# Interface edits in a minibinder against a DUF4399 domain-containing protein

The starting design was an 82-residue minibinder that laid its second and third helices across a loop-rich face of its target, a DUF4399 domain-containing protein from a Chloroflexota bacterium. All structures and binding outcomes described here were computed, not measured.

Target sequence: MTISVQWTGPELVPAANATRLEDYHLHYFLDEDATPYLNTSTLTPVPMGNPRIVHTANLQVPFEGVPAGSHTVTVMLSGSNHITVTPPLSAQVTFTAQ

Starting design: SPPGGLSSEEYREYMRMAEEAAREIRRARSPAERERLAAEAYFSGYRGIRALMPSVSDEEFERRLAPAFADFQRLIREALAQ

Predicted starting complex, target first:
């Protein structure tokens, strides 16, 4: 399953290429609660190493091995330190996997 | 042994960076300074560990070195909470 995002803001920068905090990228949350990371008062970075949470500058993300049934992907914008922009910018899509 | 195939020296130096950042956060004189120092520490922590494997794909890097980065982040989060 590939999730696609429409993006009209500043060009996104992969975290590996970032040189400043205002180099932005996206986090894709497959069936994961993004709410703790959208809270601008806690400065909680999105964790790395969870295969259900992808951080990337890409506007298309494939998810492999998705179980059959209904799923939700939340996408949020973050700075290069993996912390939400202020005010938060996110979107959500629901899909059914076969 | 250290996460992701880091040498013991590499891991020690990385965690020393985290400890120094944590000490600076604890010494900060205002909530705004604490937040600024934490934001910078999370950024430099990511860049510091990524720089050790610059030619490795993002997927491989995340798989191998996420535990070391999580150790770094934990120290920063603990200091920020104090």
């Amino acid at each position: 399953m590939t999730i696609s995002v429409q993006w009209t803001g500043p060009e996104l920068v992969p975290a590996a290429n970032a040189t400043r905090l205002e180099d932005y990228h996206l986090h894709y949350f497959l069936d994961e609660d993004a709410t703790p990371y959208l809270n601008t008062s806690t400065l909680t970075p999105v964790p790395m190493g969870n295969p259900r949470i992808v951080h990337t500058a890409n506007l298309q993300v494939p998810f492999e091995g998705v179980p059959a049934g209904s799923h939700t992907v939340t996408v949020m914008l973050s700075g290069s330190n993996h912390i939400t922009v202020t005010p938060p910018l996110s979107a959500q899509v629901t899909f059914t996997a076969q | 042994s250290p996460p992701g195939g880091l040498s013991s020296e590499e891991y020690r130096e990385y965690m020393r960076m985290a400890e120094e950042a944590a000490r600076e956060i604890r010494r900060a004189r205002s909530p705004a300074e604490r937040e600024r120092l934490a934001a910078e520490a999370y950024f430099s922590g990511y860049r510091g560990i990524r720089a050790l494997m610059p030619s490795v794909s993002d997927e491989e890097f995340e798989r191998r070195l996420a535990p070391a980065f999580a150790d770094f982040q934990r120290l920063i989060r603990e200091a920020l909470a104090q």

From binder helix 2, F43 packed against the target's A18–L21 loop, S80 and N81, while Y42 met target P45 and I83. Helix 3 gathered mainly around target M48.

## Y46→K

Binder Y46, on helix 2, had rested against target A15, M48 and H82. With Y46→K, the binder was predicted to bind less tightly, and the starting design remained the baseline. No reliable pose emerged, but a positive charge may have suited these largely nonpolar surroundings poorly.

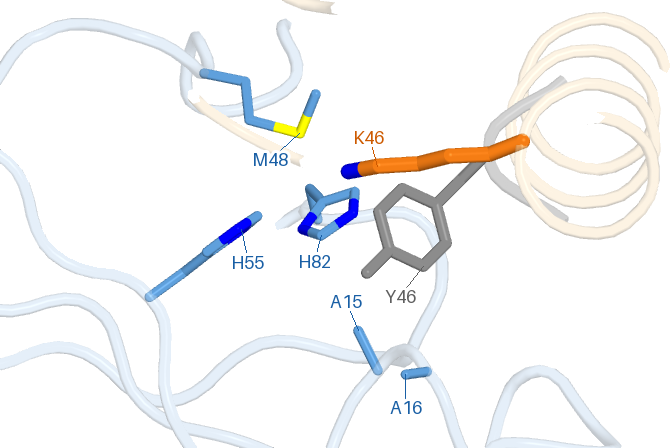
Y46→K overlaid on the earlier pose near target A15, M48 and H82, with the old side chain gray, the new one orange and target residues blue. Here and below, any dashes link polar atoms that lie close in one sampled model; the discussion ignores those that don't recur across predictions.

## E62→Q

On helix 3, E62 had touched target M48 and hydrogen-bonded to target H55. For E62→Q, predicted binding was higher, and the mutant became the baseline. Q62 packed against both residues without that bond. Among other shifts, binder L65 replaced F61 against target M48, and binder A39 lost its backbone hydrogen bond to target N81. A neutral amide was probably easier than a carboxylate to bury beside methionine.

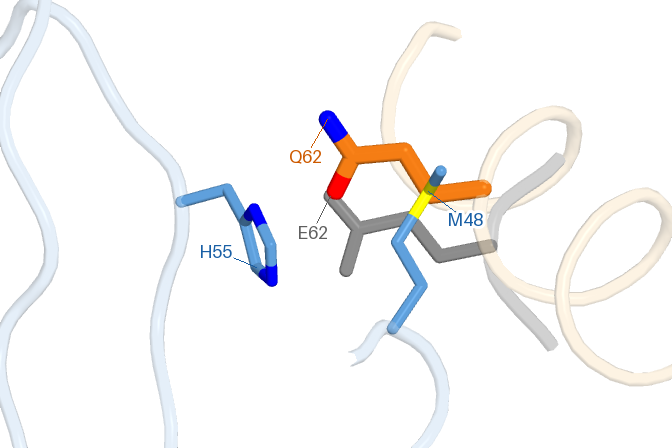
E62→Q with target M48 and H55.

## A39→R

A39, on helix 2, had only grazed target L21 and N81. Taken on its own, A39→R was predicted to disfavor binding strongly, and the baseline stood. The mutant could not be placed with confidence; this particular baseline may have accommodated the long side chain poorly.

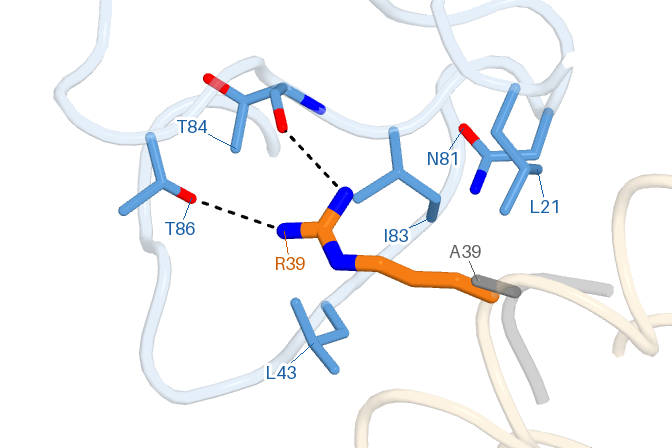
A39→R with target L21, N81 and I83.

## Y46→R and Q73→E

Binder Y46 had contacted target A15, M48 and H82, and Q73 on helix 3 had met target P45. In predicted binding, the baseline held a large advantage over this double mutant. Its pose was uncertain, and either new charge could have been responsible.

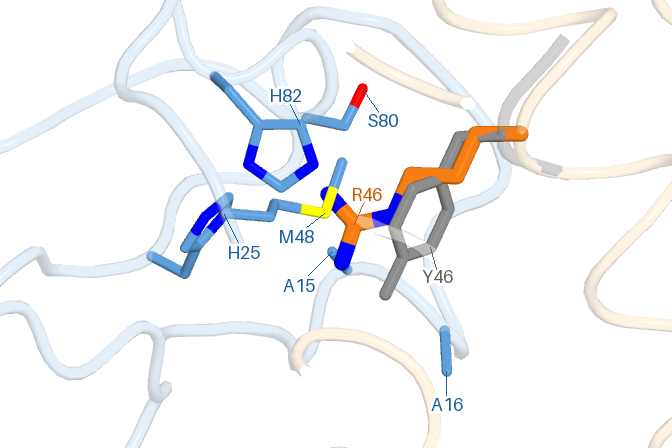
Y46→R overlaid on the earlier pose near target A15, M48 and H82.

## E40→F

E40, on helix 2, had brushed target L21. Introduced into the binder, E40→F compromised the predicted affinity and was dropped. Phenylalanine can pair well with leucine, but no dependable pose showed this, and the contacts left the loss unexplained.

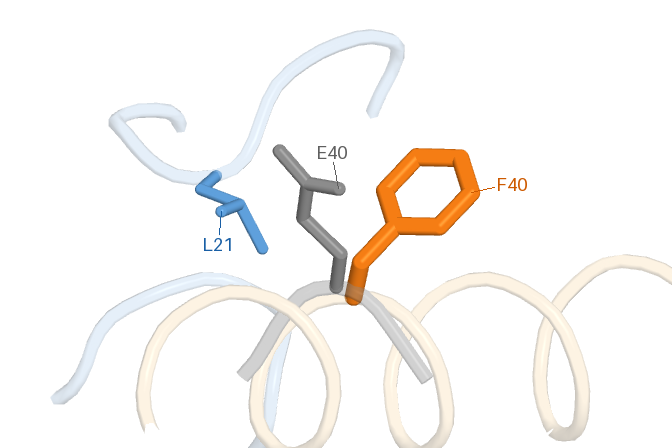
E40→F beside target L21.

## Y46→Q

This edit put an amide in place of the binder ring that lay against target A15, M48 and H82. Under Y46→Q, predicted affinity moved upward, and the edit joined the baseline. Q46 packed against target A15 and hydrogen-bonded to its backbone and to target H82. Binder A39 regained its bond to target N81, binder R47 reached target T19, and binder R50 bonded to the target's A16 backbone. Glutamine apparently satisfied polar groups that tyrosine had not, without adding a charge.

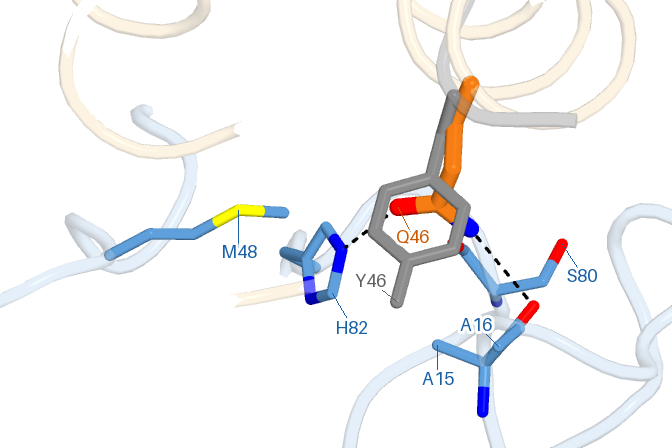
Y46→Q with target A15, S80 and H82.

## Y42→R and R47→Y

On helix 2, Y42 had covered target P45, N81 and I83, while R47 had hydrogen-bonded to the target's T19 backbone. With both edits, the binder was predicted to bind far less tightly, and neither was kept. No trustworthy pose was found, and this mutant alone could not apportion the loss.

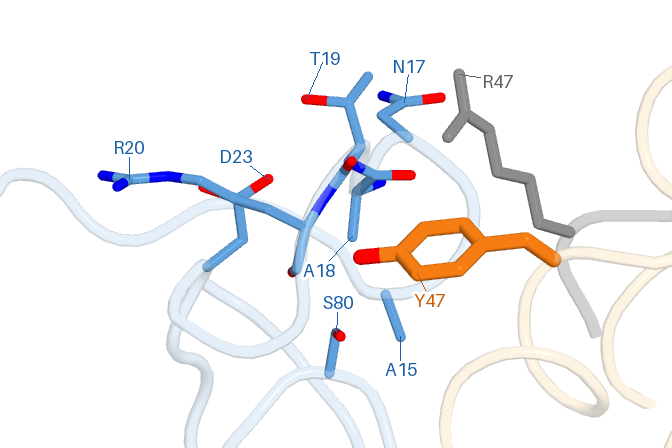
R47→Y overlaid on the earlier pose near target A18, T19 and R20.

## F61→I

F61, on helix 3, had leaned on target A16. For F61→I, computed binding was much lower, so phenylalanine stayed. The pose was unresolved, but the shorter isoleucine may have failed to reach the small alanine or to support the binder's own helix packing.

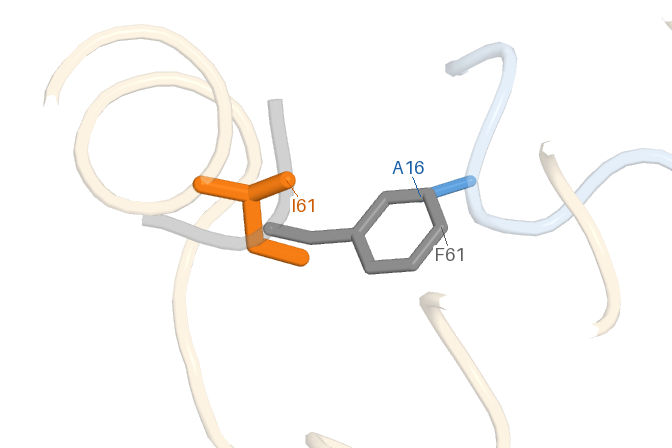
F61→I beside target A16.

## A38→V

A38, on helix 2, had made no consistent contact with the target. Taken on its own, A38→V was predicted to favor binding and was carried forward. V38 reached target L43, suggesting that its added methyl groups extended the hydrophobic edge of the interface.

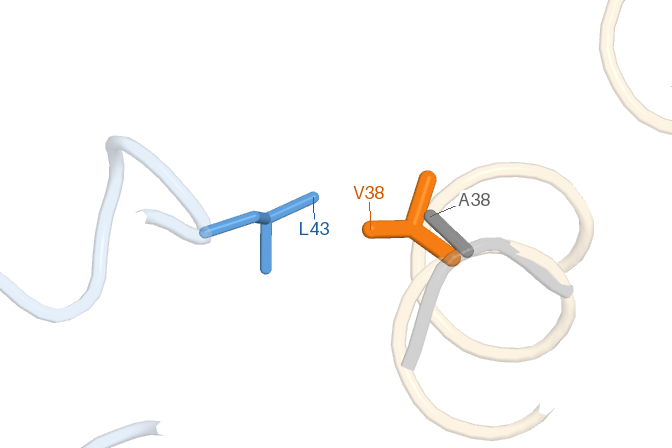
A38→V beside target L43.

## F61→L

Binder F61 still lay against target A16. When F61→L was compared with the baseline, the predicted advantage went to the baseline by a wide margin. No convincing pose resulted. Since isoleucine had fared similarly, the ring's size or flatness probably mattered beyond hydrophobicity alone.

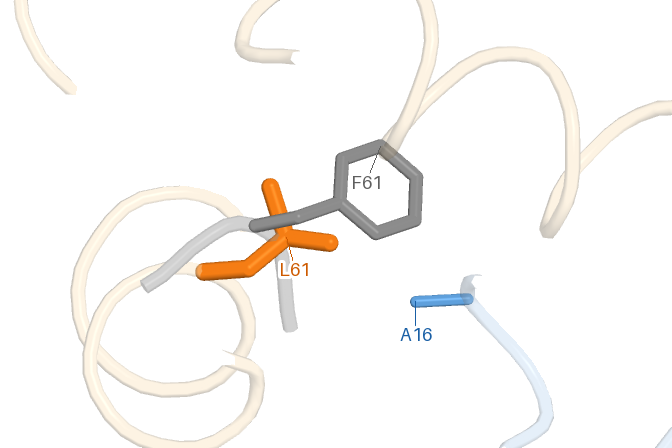
F61→L beside target A16.

## R47→Y

Binder R47 had lain along target T19 and bonded to its backbone. Introduced alone, R47→Y severely compromised the predicted affinity and was discarded. Although its placement was uncertain, the rigid tyrosine probably could not reproduce the bond made by flexible arginine. This edit could have sufficed for the earlier double mutant's loss.

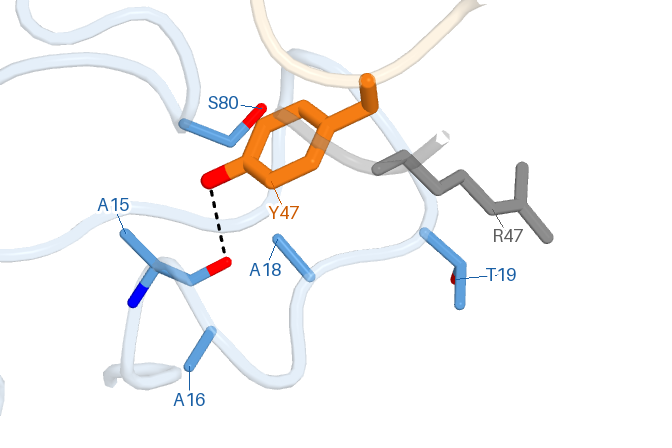
R47→Y with target A18, T19 and S80.

## R50→M

R50, on helix 2, had touched target A16 and hydrogen-bonded to its backbone. Under R50→M, modelled affinity fell sharply, and arginine was retained. No clear pose emerged. Methionine is long but has no side-chain donor, so losing that bond was a likely cause.

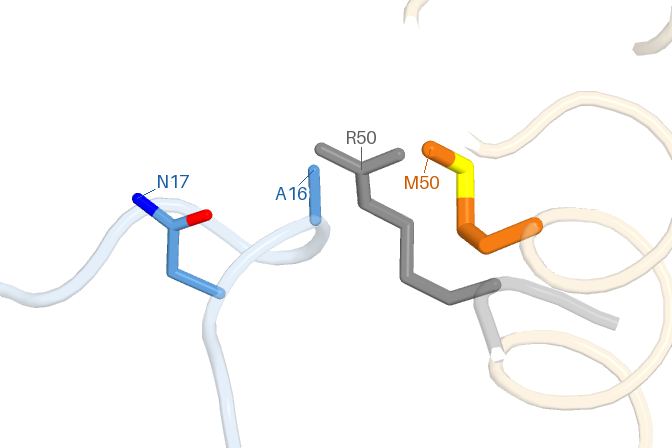
R50→M with target A16 and N17.

## F69→V

F69, on helix 3, had spanned target P45, M48 and H82. With F69→V, the binder was predicted to bind far less tightly, leaving the baseline unchanged. New contacts could not be assigned, but valine was probably too small to bridge these residues.

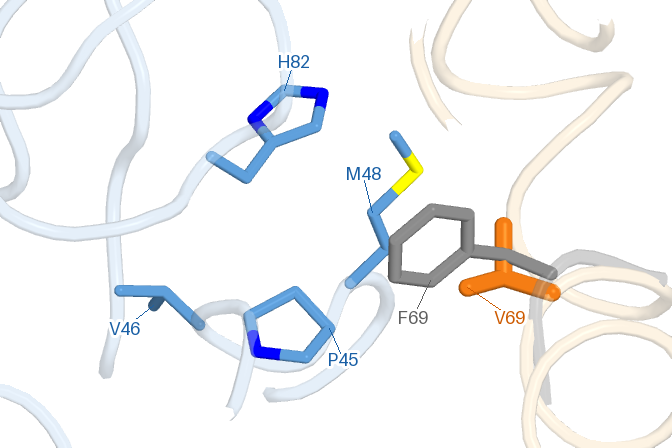
F69→V overlaid on the earlier pose near target P45, M48 and H82.

## Y42→W

Binder Y42 had sat among target P45, N81 and I83. For Y42→W, predicted binding was much lower, and tyrosine stayed. The mutant lacked a reliable pose; the larger indole may not have fitted a space suited to a single ring.

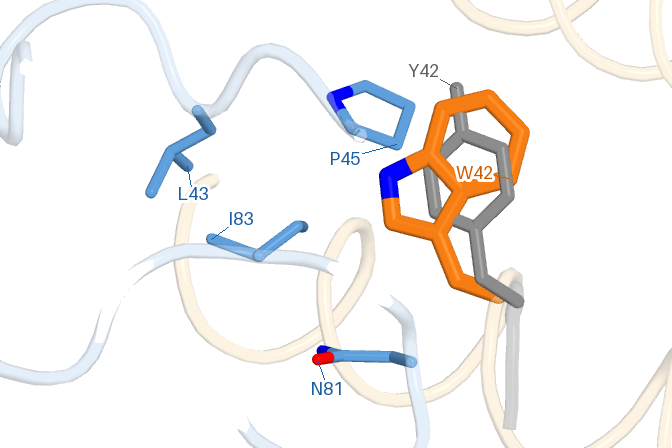
Y42→W with target P45, N81 and I83.

## A66→R

A66, on helix 3, had abutted target M48. Taken on its own, A66→R was predicted to disfavor binding heavily and was rejected. The complex was poorly defined, but a bulky, charged side chain plausibly crowded the methionine.

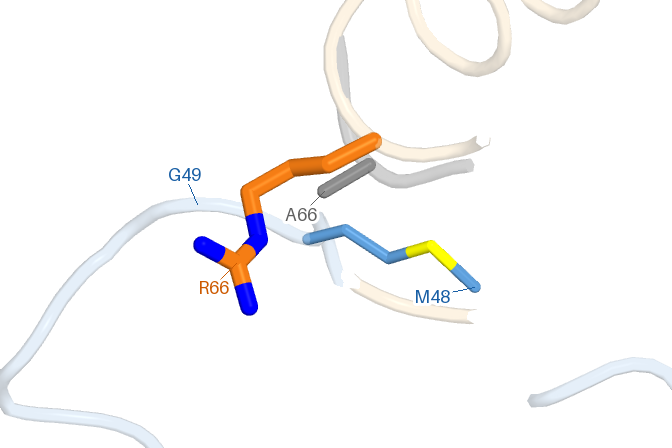
A66→R with target M48 and G49.

## A39→R and F69→Y

Binder A39 had bonded through its backbone to target N81, and binder F69 had contacted target P45, M48 and H82. Against the baseline, the advantage in predicted binding went to the mutant, and both edits were kept. The old contacts at both positions persisted, while R39 added packing against target I83 and Y69 hydrogen-bonded to the target's V46 backbone. Binder D58 exchanged a bond to target N17 for contact with target P14 and bonds to the target's A15 and A16 backbone.

The tyrosine hydroxyl and arginine's aliphatic stem may each have helped, but neither could be credited alone. A39→R had fared badly before Q46, V38 and Y69 were present, so its effect probably depended on its surroundings.

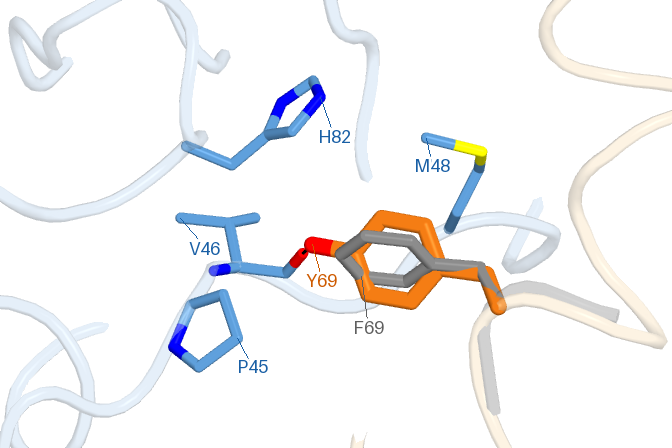
F69→Y with target P45, V46, M48 and H82.

## The combined edits

The best design carried A38→V, A39→R, Y46→Q, E62→Q and F69→Y. Its predicted binding was far better than the starting design's, and its interface was modelled with confidence.

Final design: SPPGGLSSEEYREYMRMAEEAAREIRRARSPAERERLVREAYFSGQRGIRALMPSVSDEEFQRRLAPAYADFQRLIREALAQ

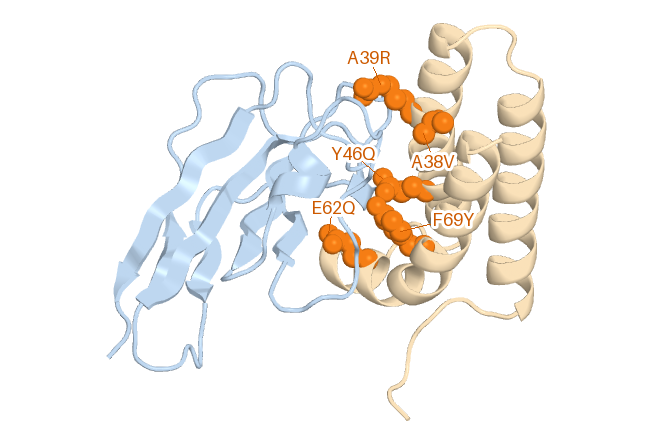
The final complex, with the target pale blue, the binder pale orange and side chains that differ from the start as orange spheres.

The predictions favored closely fitted nonpolar packing. Binder Y42 covered target P45 and I83, binder F61 met target A16, and an aromatic ring at binder position 69 bridged target P45, M48 and H82. Binder F43, never edited, held the target's A18–L21 loop. Valine at binder position 38 suited target L43, while small A66 and neutral Q62 suited target M48.

They also favored hydrogen bonds to the target's backbone, from binder Q46, R47 and R50 to target A15, T19 and A16 respectively. They disfavored removing those arginines, replacing the rings at binder positions 61 and 69 with aliphatic side chains, enlarging the ring at 42, placing phenylalanine at 40, and bringing positive charge beside target M48 from 46 or 66. Arginine at binder position 39 was favored only in company with the other retained edits.